# Substitutions in a minibinder against Csm2

The target was the CRISPR system Cms protein Csm2 from Chromatiaceae: MDLSRVRFGANLEAQLFNEVAQRCAKTISESNQRCNKPSQLRRFYDELLMWVAKVEQAPERFAEYRPFILMLNAKAAYAKGRDLVDANFVALLNHCLRQAEDAKTLGQVKLFLEAFLGFYKAERPREN

The starting design was a helical minibinder of 67 residues: GKEEAIEELIEAAVEDPDALGEALVRFFDAYFPESDDIFEMFERPDPEKLLRGWRAYKAGKLDEFLQ

Co-folded model of the target and the binder:
């Protein structure tokens, strides 16, 4: 899966939250219909939202929160072991989270995953 | 400590998610056979116990660790 356009930081590509997110959603929706249910992927986004809220309240504590944000990768590895998500979703999540280096980049990751899930639901509309 | 356990688990999840996934499935099936909720299950054991399980898996000794 090509993740080279999924980049966060100072200079965002104009299509990051649109065409880039949509292509990721299409690729993952087509990779394995037995896993990656929209409700399962949303659980990871929902947990990220909790950390985004904590960071927004105290951006100076980001380094304290970062290990727990990155622990989502371990949860994704476990979910893959249960056949709930596949390697493409695990790779997308890891690629996004490793770029969350402060409150700003964490907020960009949140916006990207929000856009991704919106397009993903459109790709698998009859699934929970 | 706890921080070091979290860092090692994060590294494993990045470098070898398939191996970590298998180890965690076996660990949680042994200690928490009643739960299917992956997010709830990560709140039950402390990170140091998870790390010991992961290290046992890498050493080929997970069965001994789980008893």
């Amino acid at each position: 899966m090509d993740l080279s356009r999924v980049r966060f930081g100072a200079n965002l590509e104009a299509q990051l939250f649109n065409e880039v997110a949509q292509r990721c959603a299409k690729t993952i929706s087509e990779s394995n219909q037995r896993c990656n249910k929209p409700s399962q992927l949303r659980r990871f986004y929902d947990e990220l939202l909790m950390w985004v809220a904590k960071v927004e309240q105290a951006p100076e504590r980001f380094a304290e929160y970062r290990p727990f944000i990155l622990m989502l990768n371990a949860k994704a590895a476990y979910a893959k072991g249960r056949d709930l998500v596949d390697a493409n979703f695990v790779a997308l999540l890891n690629h996004c989270l490793r770029q969350a280096e402060d409150a700003k980049t964490l907020g960009q990751v949140k916006l990207f995953l929000e856009a991704f899930l919106g397009f993903y639901k459109a790709e698998r509309p009859r699934e929970n | 400590g706890k921080e070091e356990a979290i860092e090692e688990l994060i590294e494993a999840a990045v470098e070898d998610p398939d191996a970590l996934g298998e180890a965690l499935v076996r660990f949680f099936d042994a200690y928490f056979p009643e739960s299917d909720d992956i997010f709830e299950m990560f709140e039950r054991p402390d990170p140091e116990k998870l790390l010991r399980g992961w290290r046992a898996y890498k050493a080929g000794k997970l069965d001994e660790f789980l008893q």

The site on Csm2 was almost entirely helical. Its central stretch ran from Pro67 to Arg82 and offered a largely nonpolar surface, including Met71, Ala74, Ala77 and Tyr78, along with the positive charges of Lys75, Lys80 and Arg82. Target residues Arg43, Phe44 and Glu47 formed one flank, and Val90 and Asn94 another.

In the starting design, the binder's first helix laid Ile6, Ile10 and Ala13 along the target between Pro67 and Ala74. Its second helix covered the region around target Tyr78, and its third reached from there to target Phe44. Binder Asp18, Asp29 and Asp37 formed salt bridges with target Lys80, Arg82 and Arg43, respectively.

All structures and binding effects described here were computed, and experiments might show something different. Each variant carried one substitution in the binder and was compared with the template, meaning the best design up to that point.

1. Met41→Leu was predicted to be helpful. In the binder's third helix, methionine had only grazed target Tyr78, whereas leucine settled against it. Leucine is branched and has fewer rotatable bonds, so it probably offered the aromatic ring a firmer nonpolar surface while giving up less freedom on binding. This variant became the template.

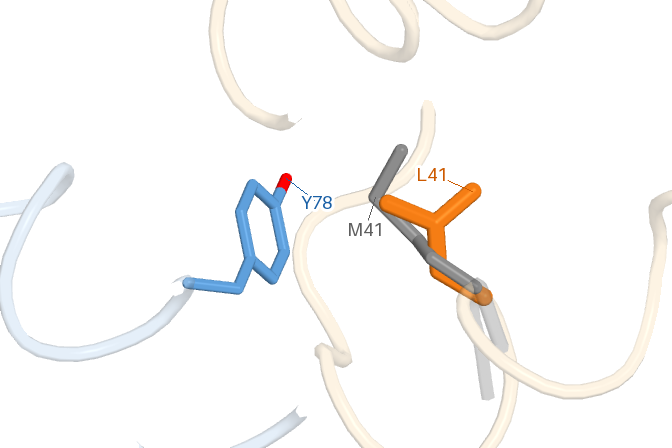
Met41→Leu beside target Tyr78, with the old side chain in gray, the new one in orange and the target in blue. Dashes in these pictures mark polar contacts in a single prediction; the description keeps to bonds found in a majority of the models.

2. Phe39→Ile sharply reduced predicted binding. Also in the third helix, the phenylalanine had rested against target Arg43, Phe44, Glu47 and Lys75. Isoleucine kept only the contact with Glu47, and elsewhere binder Val14 came away from target Asn94. A broad ring can lie against both an aromatic neighbor and the hydrocarbon stems of charged side chains, and the smaller isoleucine apparently could not span that space. Phe39 was retained.

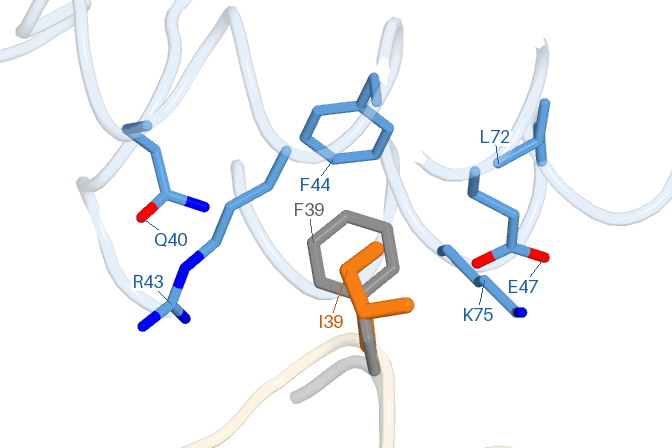
Phe39→Ile among target Gln40, Arg43, Phe44, Glu47, Leu72 and Lys75.

3. Val25→Trp was predicted to destabilize the complex severely. From the second helix, valine had fitted against target Tyr78, Gly81 and Arg82. The tryptophan variant could not be placed reliably on the target, so its contacts were unknown. Glycine lets a neighboring helix come very close, and the space over Gly81 was probably too shallow for a bulky indole ring. The template kept its valine.

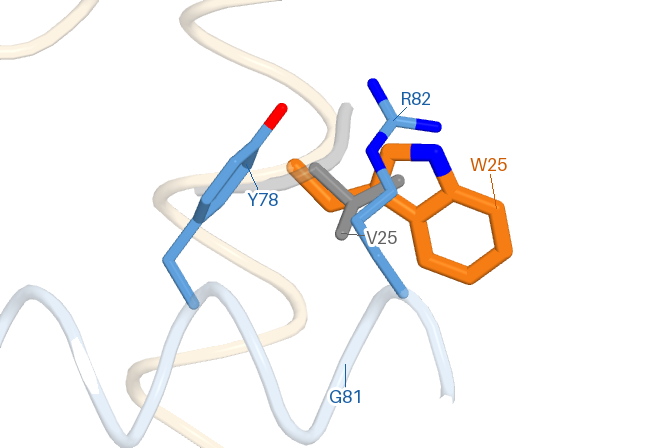
Val25→Trp with target Tyr78, Gly81 and Arg82.

4. With Phe39→Leu, predicted affinity decreased greatly. Leucine still reached target Arg43, Phe44 and Lys75, although it lost Glu47. It thus preserved more of the original neighbors than isoleucine had, yet it too was rejected. Together, the two variants suggested that this position depended on the size and flat face of the ring, and that hydrophobicity alone was not enough.

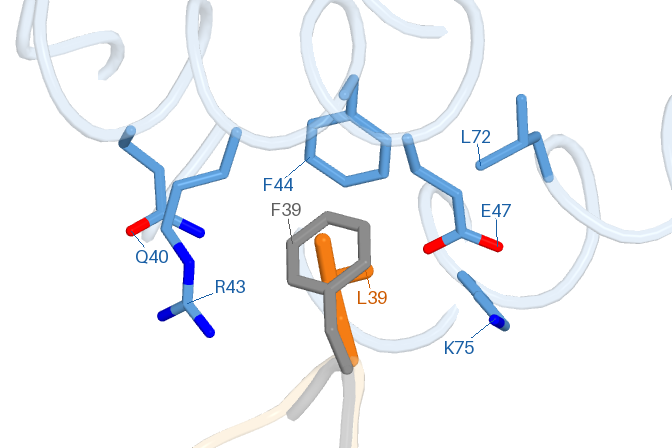
Phe39→Leu with the surrounding target residues, including Arg43, Phe44, Glu47 and Lys75.

5. Pro17→Arg improved predicted binding. Near the start of the second helix, proline had touched only target Val90. Arginine kept that contact and extended to target Ala77, Lys80 and Ala87, while binder Leu20 lost its contact with Ala77. The predicted gain came even though the new positive charge sat close to that of Lys80. It may have reflected the nonpolar part of the side chain reaching Ala77, the removal of proline's backbone constraint, or both. Arg17 joined Leu41 in the template.

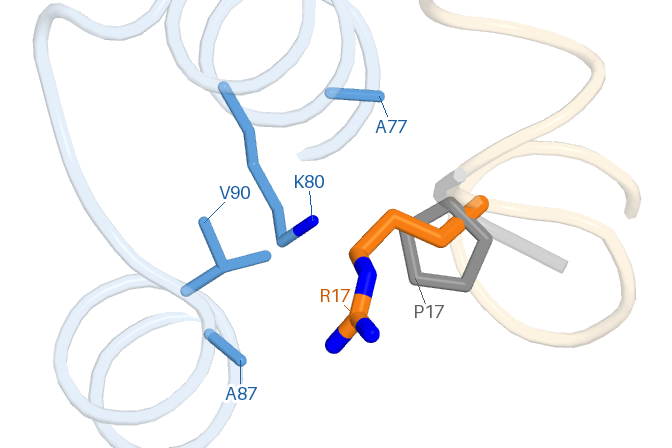
Pro17→Arg near target Ala77, Lys80, Ala87 and Val90.

6. Arg17→Val left predicted binding essentially unchanged. Valine stayed against target Ala77 and Val90, gave up Lys80 and Ala87, and removed the close approach of like charges. Arginine's length and charge therefore seemed dispensable, or the lost packing was offset by relief from repulsion. With no clear advantage to valine, Arg17 remained.

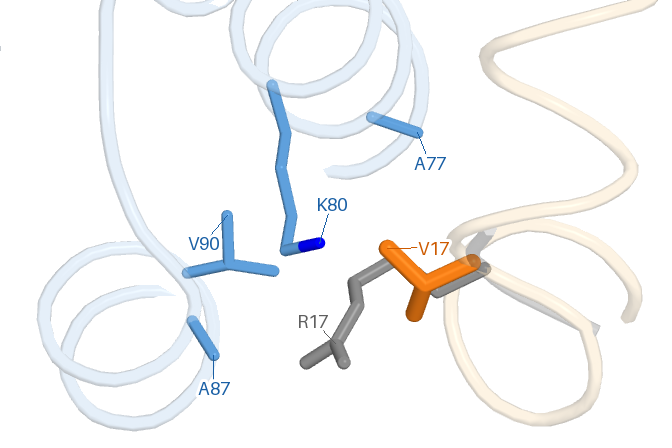
Arg17→Val near target Ala77, Lys80, Ala87 and Val90.

7. Gly21→Gln was predicted to be very harmful. This glycine in the second helix had lightly brushed target Ala77, Tyr78 and Gly81, and with glutamine no trustworthy arrangement of the complex emerged. Sparse contacts can look like room for a larger residue, but here the helices probably ran too close together to admit one. Gly21 stayed in the template.

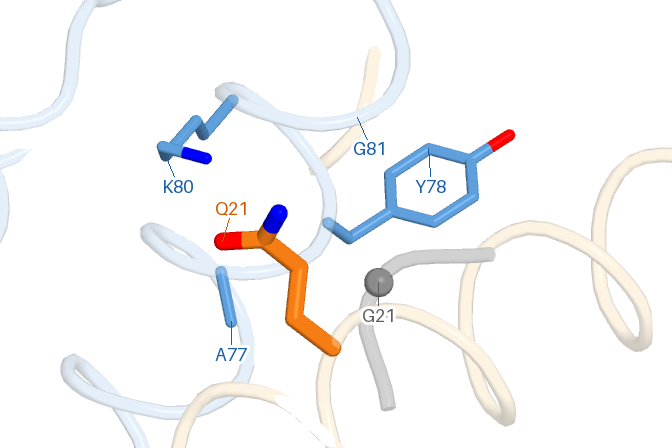
Gly21→Gln opposite target Ala77, Tyr78, Lys80 and Gly81.

8. Val14→Arg caused a large decrease in predicted affinity. Valine, in the first helix, had leaned on target Asn94, which arginine scarcely reached. Binder Arg17 also moved away from target Lys80, losing its packing there along with the close pairing of like charges. A second long, positive side chain near Arg17 may have unsettled this corner, though the modest contact changes did not fully explain so large an effect. The variant was set aside.

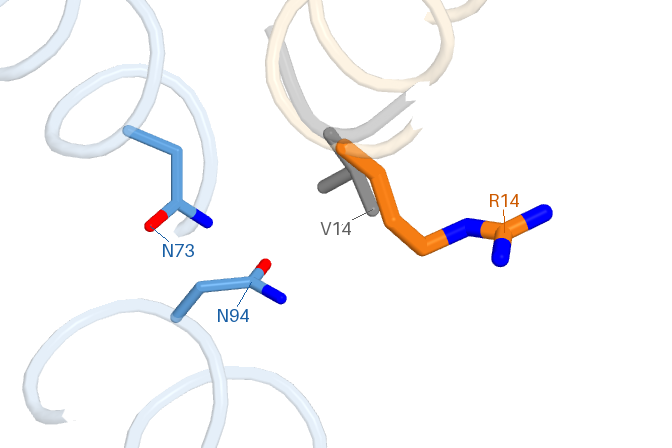
Val14→Arg with target Asn73 and Asn94.

9. Ile10→Arg was predicted to destabilize the complex strongly. In the template, this isoleucine in the first helix lay against target Leu70 and Met71, but arginine held on to Leu70 alone. These nonpolar side chains offer nothing to compensate a charged group for leaving water, so the likely cost was a misplaced charge together with poorer packing. Ile10 was kept.

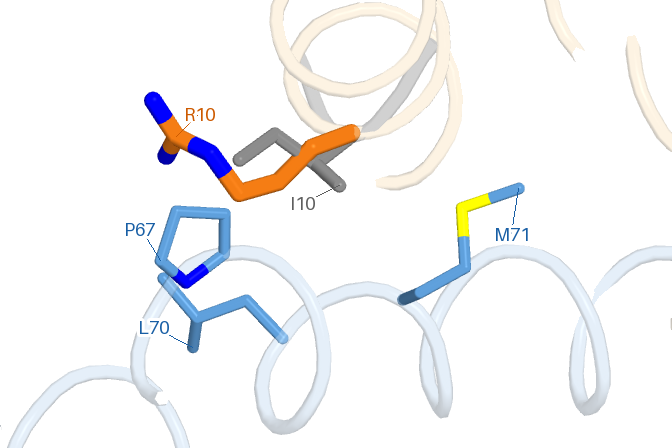
Ile10→Arg beside target Pro67, Leu70 and Met71.

10. Phe27→Tyr reduced predicted binding. Neither residue made a lasting contact with the target from this position in the second helix, so the interface offered no explanation. Tyrosine adds a polar hydroxyl to the ring, which might have disturbed the binder's own packing. The substitution was not carried forward.

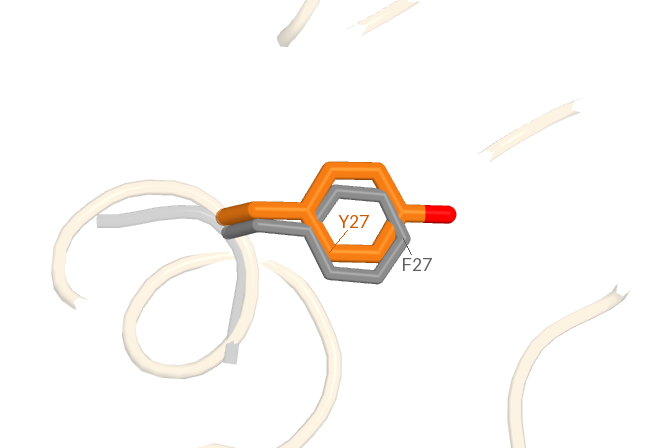
Phe27→Tyr, with no target residue near enough to be shown.

11. Pro45→Ala was predicted to stabilize the complex. The position lay in the loop after the third helix, and neither proline nor alanine consistently touched the target, so direct contacts did not account for the result. Alanine allows a wider range of backbone angles and restores a backbone hydrogen bond donor, which may have let the loop support the neighboring helix better. The template now carried Arg17, Leu41 and Ala45.

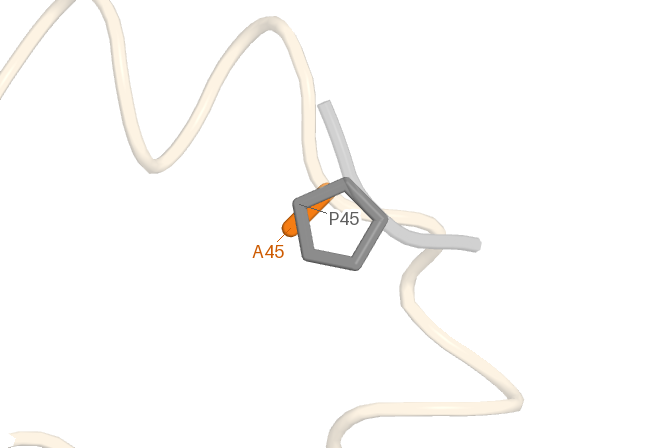
Pro45→Ala, with no target residue close enough to appear.

12. Phe28→Pro greatly reduced predicted binding. Phenylalanine had pressed against target Tyr78 from the second helix, and the variant had no dependable bound structure. Proline removed the aromatic ring, and it also lacks the amide hydrogen that a helix uses for its backbone hydrogen bonds. Either loss could have been responsible, and this variant could not separate them. Phe28 stayed.

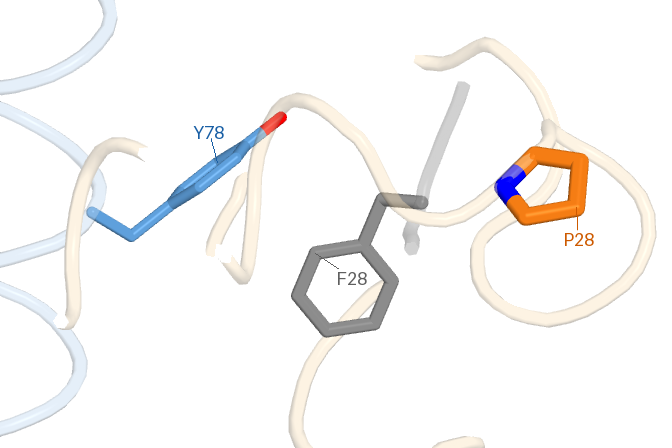
Phe28→Pro beside target Tyr78, with the variant overlaid on the template's pose.

13. Arg55→Lys was predicted to be harmless, with no clear gain. The position was in the fourth helix, where neither side chain engaged the target, and the exchange preserved the positive charge. Binder Ile38 picked up a contact with target Leu84, a loop residue, without an evident effect on the outcome. The template kept Arg55.

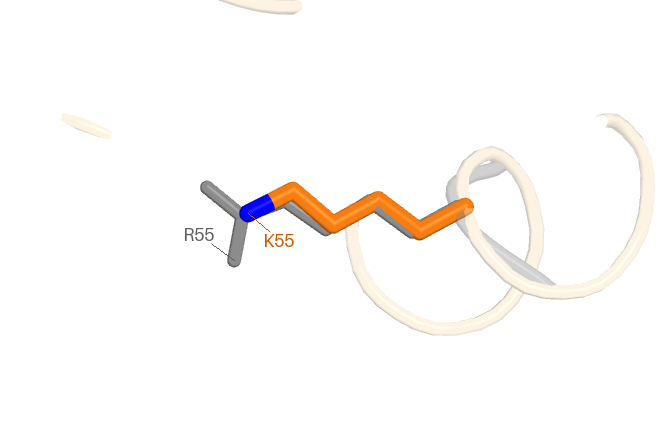
Arg55→Lys, with no target residue within drawing distance.

14. After Arg17→Thr, predicted affinity was about the same. In this template, arginine touched target Ala77, Lys80 and Val90, while threonine touched only Ala77. Elsewhere, binder Leu9 gained a contact with target Met71, and binder Val14 recovered one with target Asn94. Arginine, valine and threonine all reached Ala77 and all lacked proline's ring, so either shared feature could explain why they fared alike. Arg17 was retained.

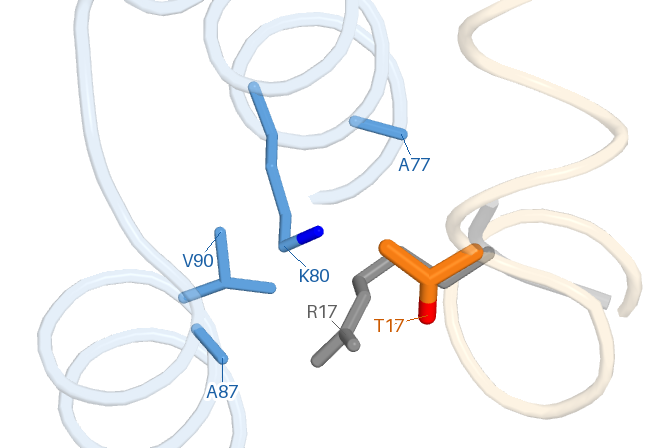
Arg17→Thr near target Ala77, Lys80, Ala87 and Val90.

15. Ile6→Val made little difference to predicted binding. Isoleucine, early in the first helix, had covered target Pro67, Phe68 and Met71. Valine, shorter by one carbon, lost Phe68 but kept the others. A branched nonpolar residue against Pro67 and Met71 appeared to be sufficient at this end of the site. The template stayed as it was.

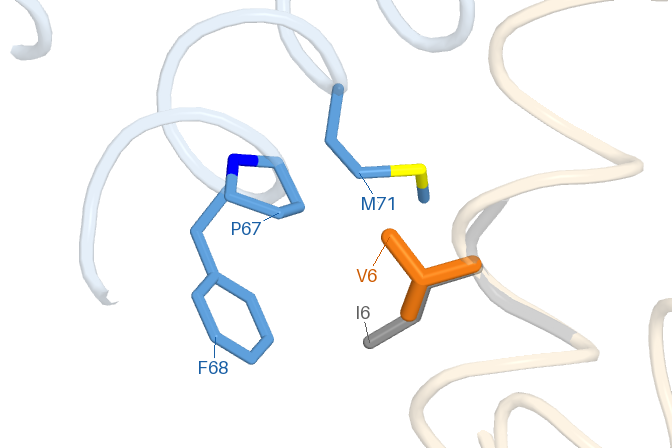
Ile6→Val with target Pro67, Phe68 and Met71.

16. Phe28→Leu was predicted to be highly harmful. Leucine still met target Tyr78, and binder Leu9 gained a contact with target Met71, so the pattern of contacts did not explain the loss. Because leucine suits a helix well, backbone disruption was unlikely to be the whole story at this position. Both leucine and proline lacked the aromatic ring, which may have fitted Tyr78 more closely or braced the binder's core. The variant was dropped.

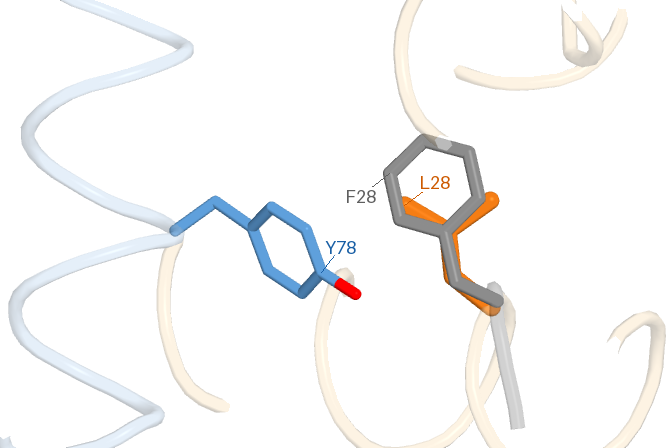
Phe28→Leu beside target Tyr78.

17. Ile10→Val left predicted binding roughly unchanged. In this template, isoleucine reached target Pro67 as well as Leu70 and Met71. Valine lost only Pro67, while binder Leu9 and Ile38 gained contacts with target Met71 and Leu84, respectively. The contrast with arginine suggested that staying nonpolar and covering Met71 mattered more than exact size. Ile10 remained.

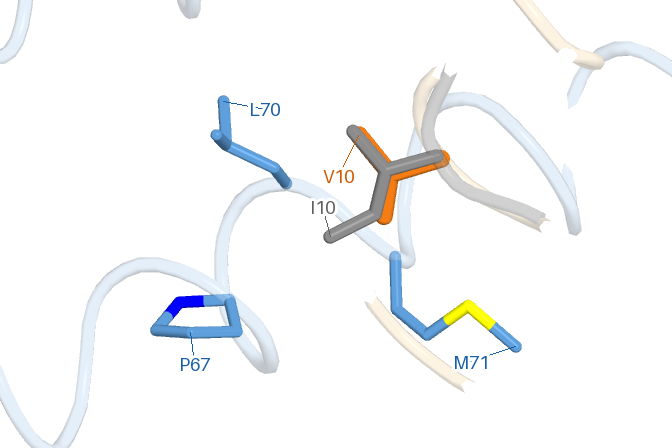
Ile10→Val beside target Pro67, Leu70 and Met71.

The best design overall combined Pro17→Arg/Met41→Leu/Pro45→Ala. Its predicted binding was greatly improved over the starting design, and its interface was modelled with confidence.

Its sequence was: GKEEAIEELIEAAVEDRDALGEALVRFFDAYFPESDDIFELFERADPEKLLRGWRAYKAGKLDEFLQ

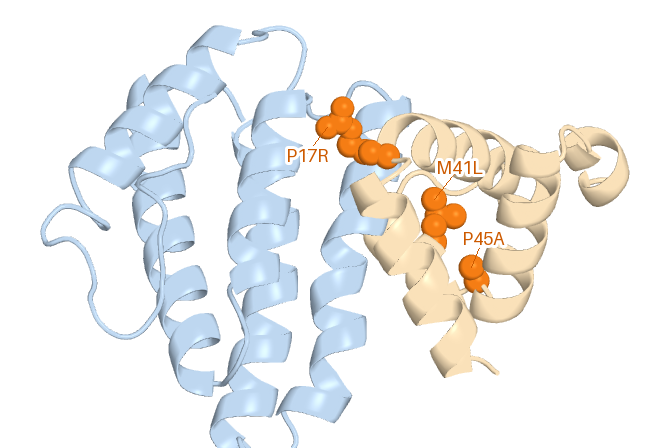
The whole final complex, with the target in pale blue, the binder in pale orange and the substituted side chains Arg17, Leu41 and Ala45 as orange spheres.

Taken together, the predictions favored a binder that surrounded target Tyr78 with nonpolar side chains, supplied here by Leu24, Val25, Phe28, Ile38, Leu41 and Phe42. Leucine was preferred to methionine at binder position 41. Phenylalanine was strongly preferred to the alternatives tried at position 28 and at position 39, which faced target Arg43, Phe44, Glu47 and Lys75. Near target Gly81, the predictions favored compact residues, with glycine at binder position 21 and valine at 25.

Around target Met71, either isoleucine or valine served at binder positions 6 and 10. Position 17 accepted arginine, valine or threonine in place of proline, each reaching target Ala77, and alanine was favored over proline in the loop at position 45. Binder Asp18, Asp29 and Asp37 kept their salt bridges to the target's positive side chains, although no variant tested their importance.

The predictions argued against adding bulk at binder positions 21 and 25, placing arginine at 10 or 14, and removing the rings at 28 or 39. Less strongly, they also disfavored adding a hydroxyl to binder Phe27, even though it lay outside the interface.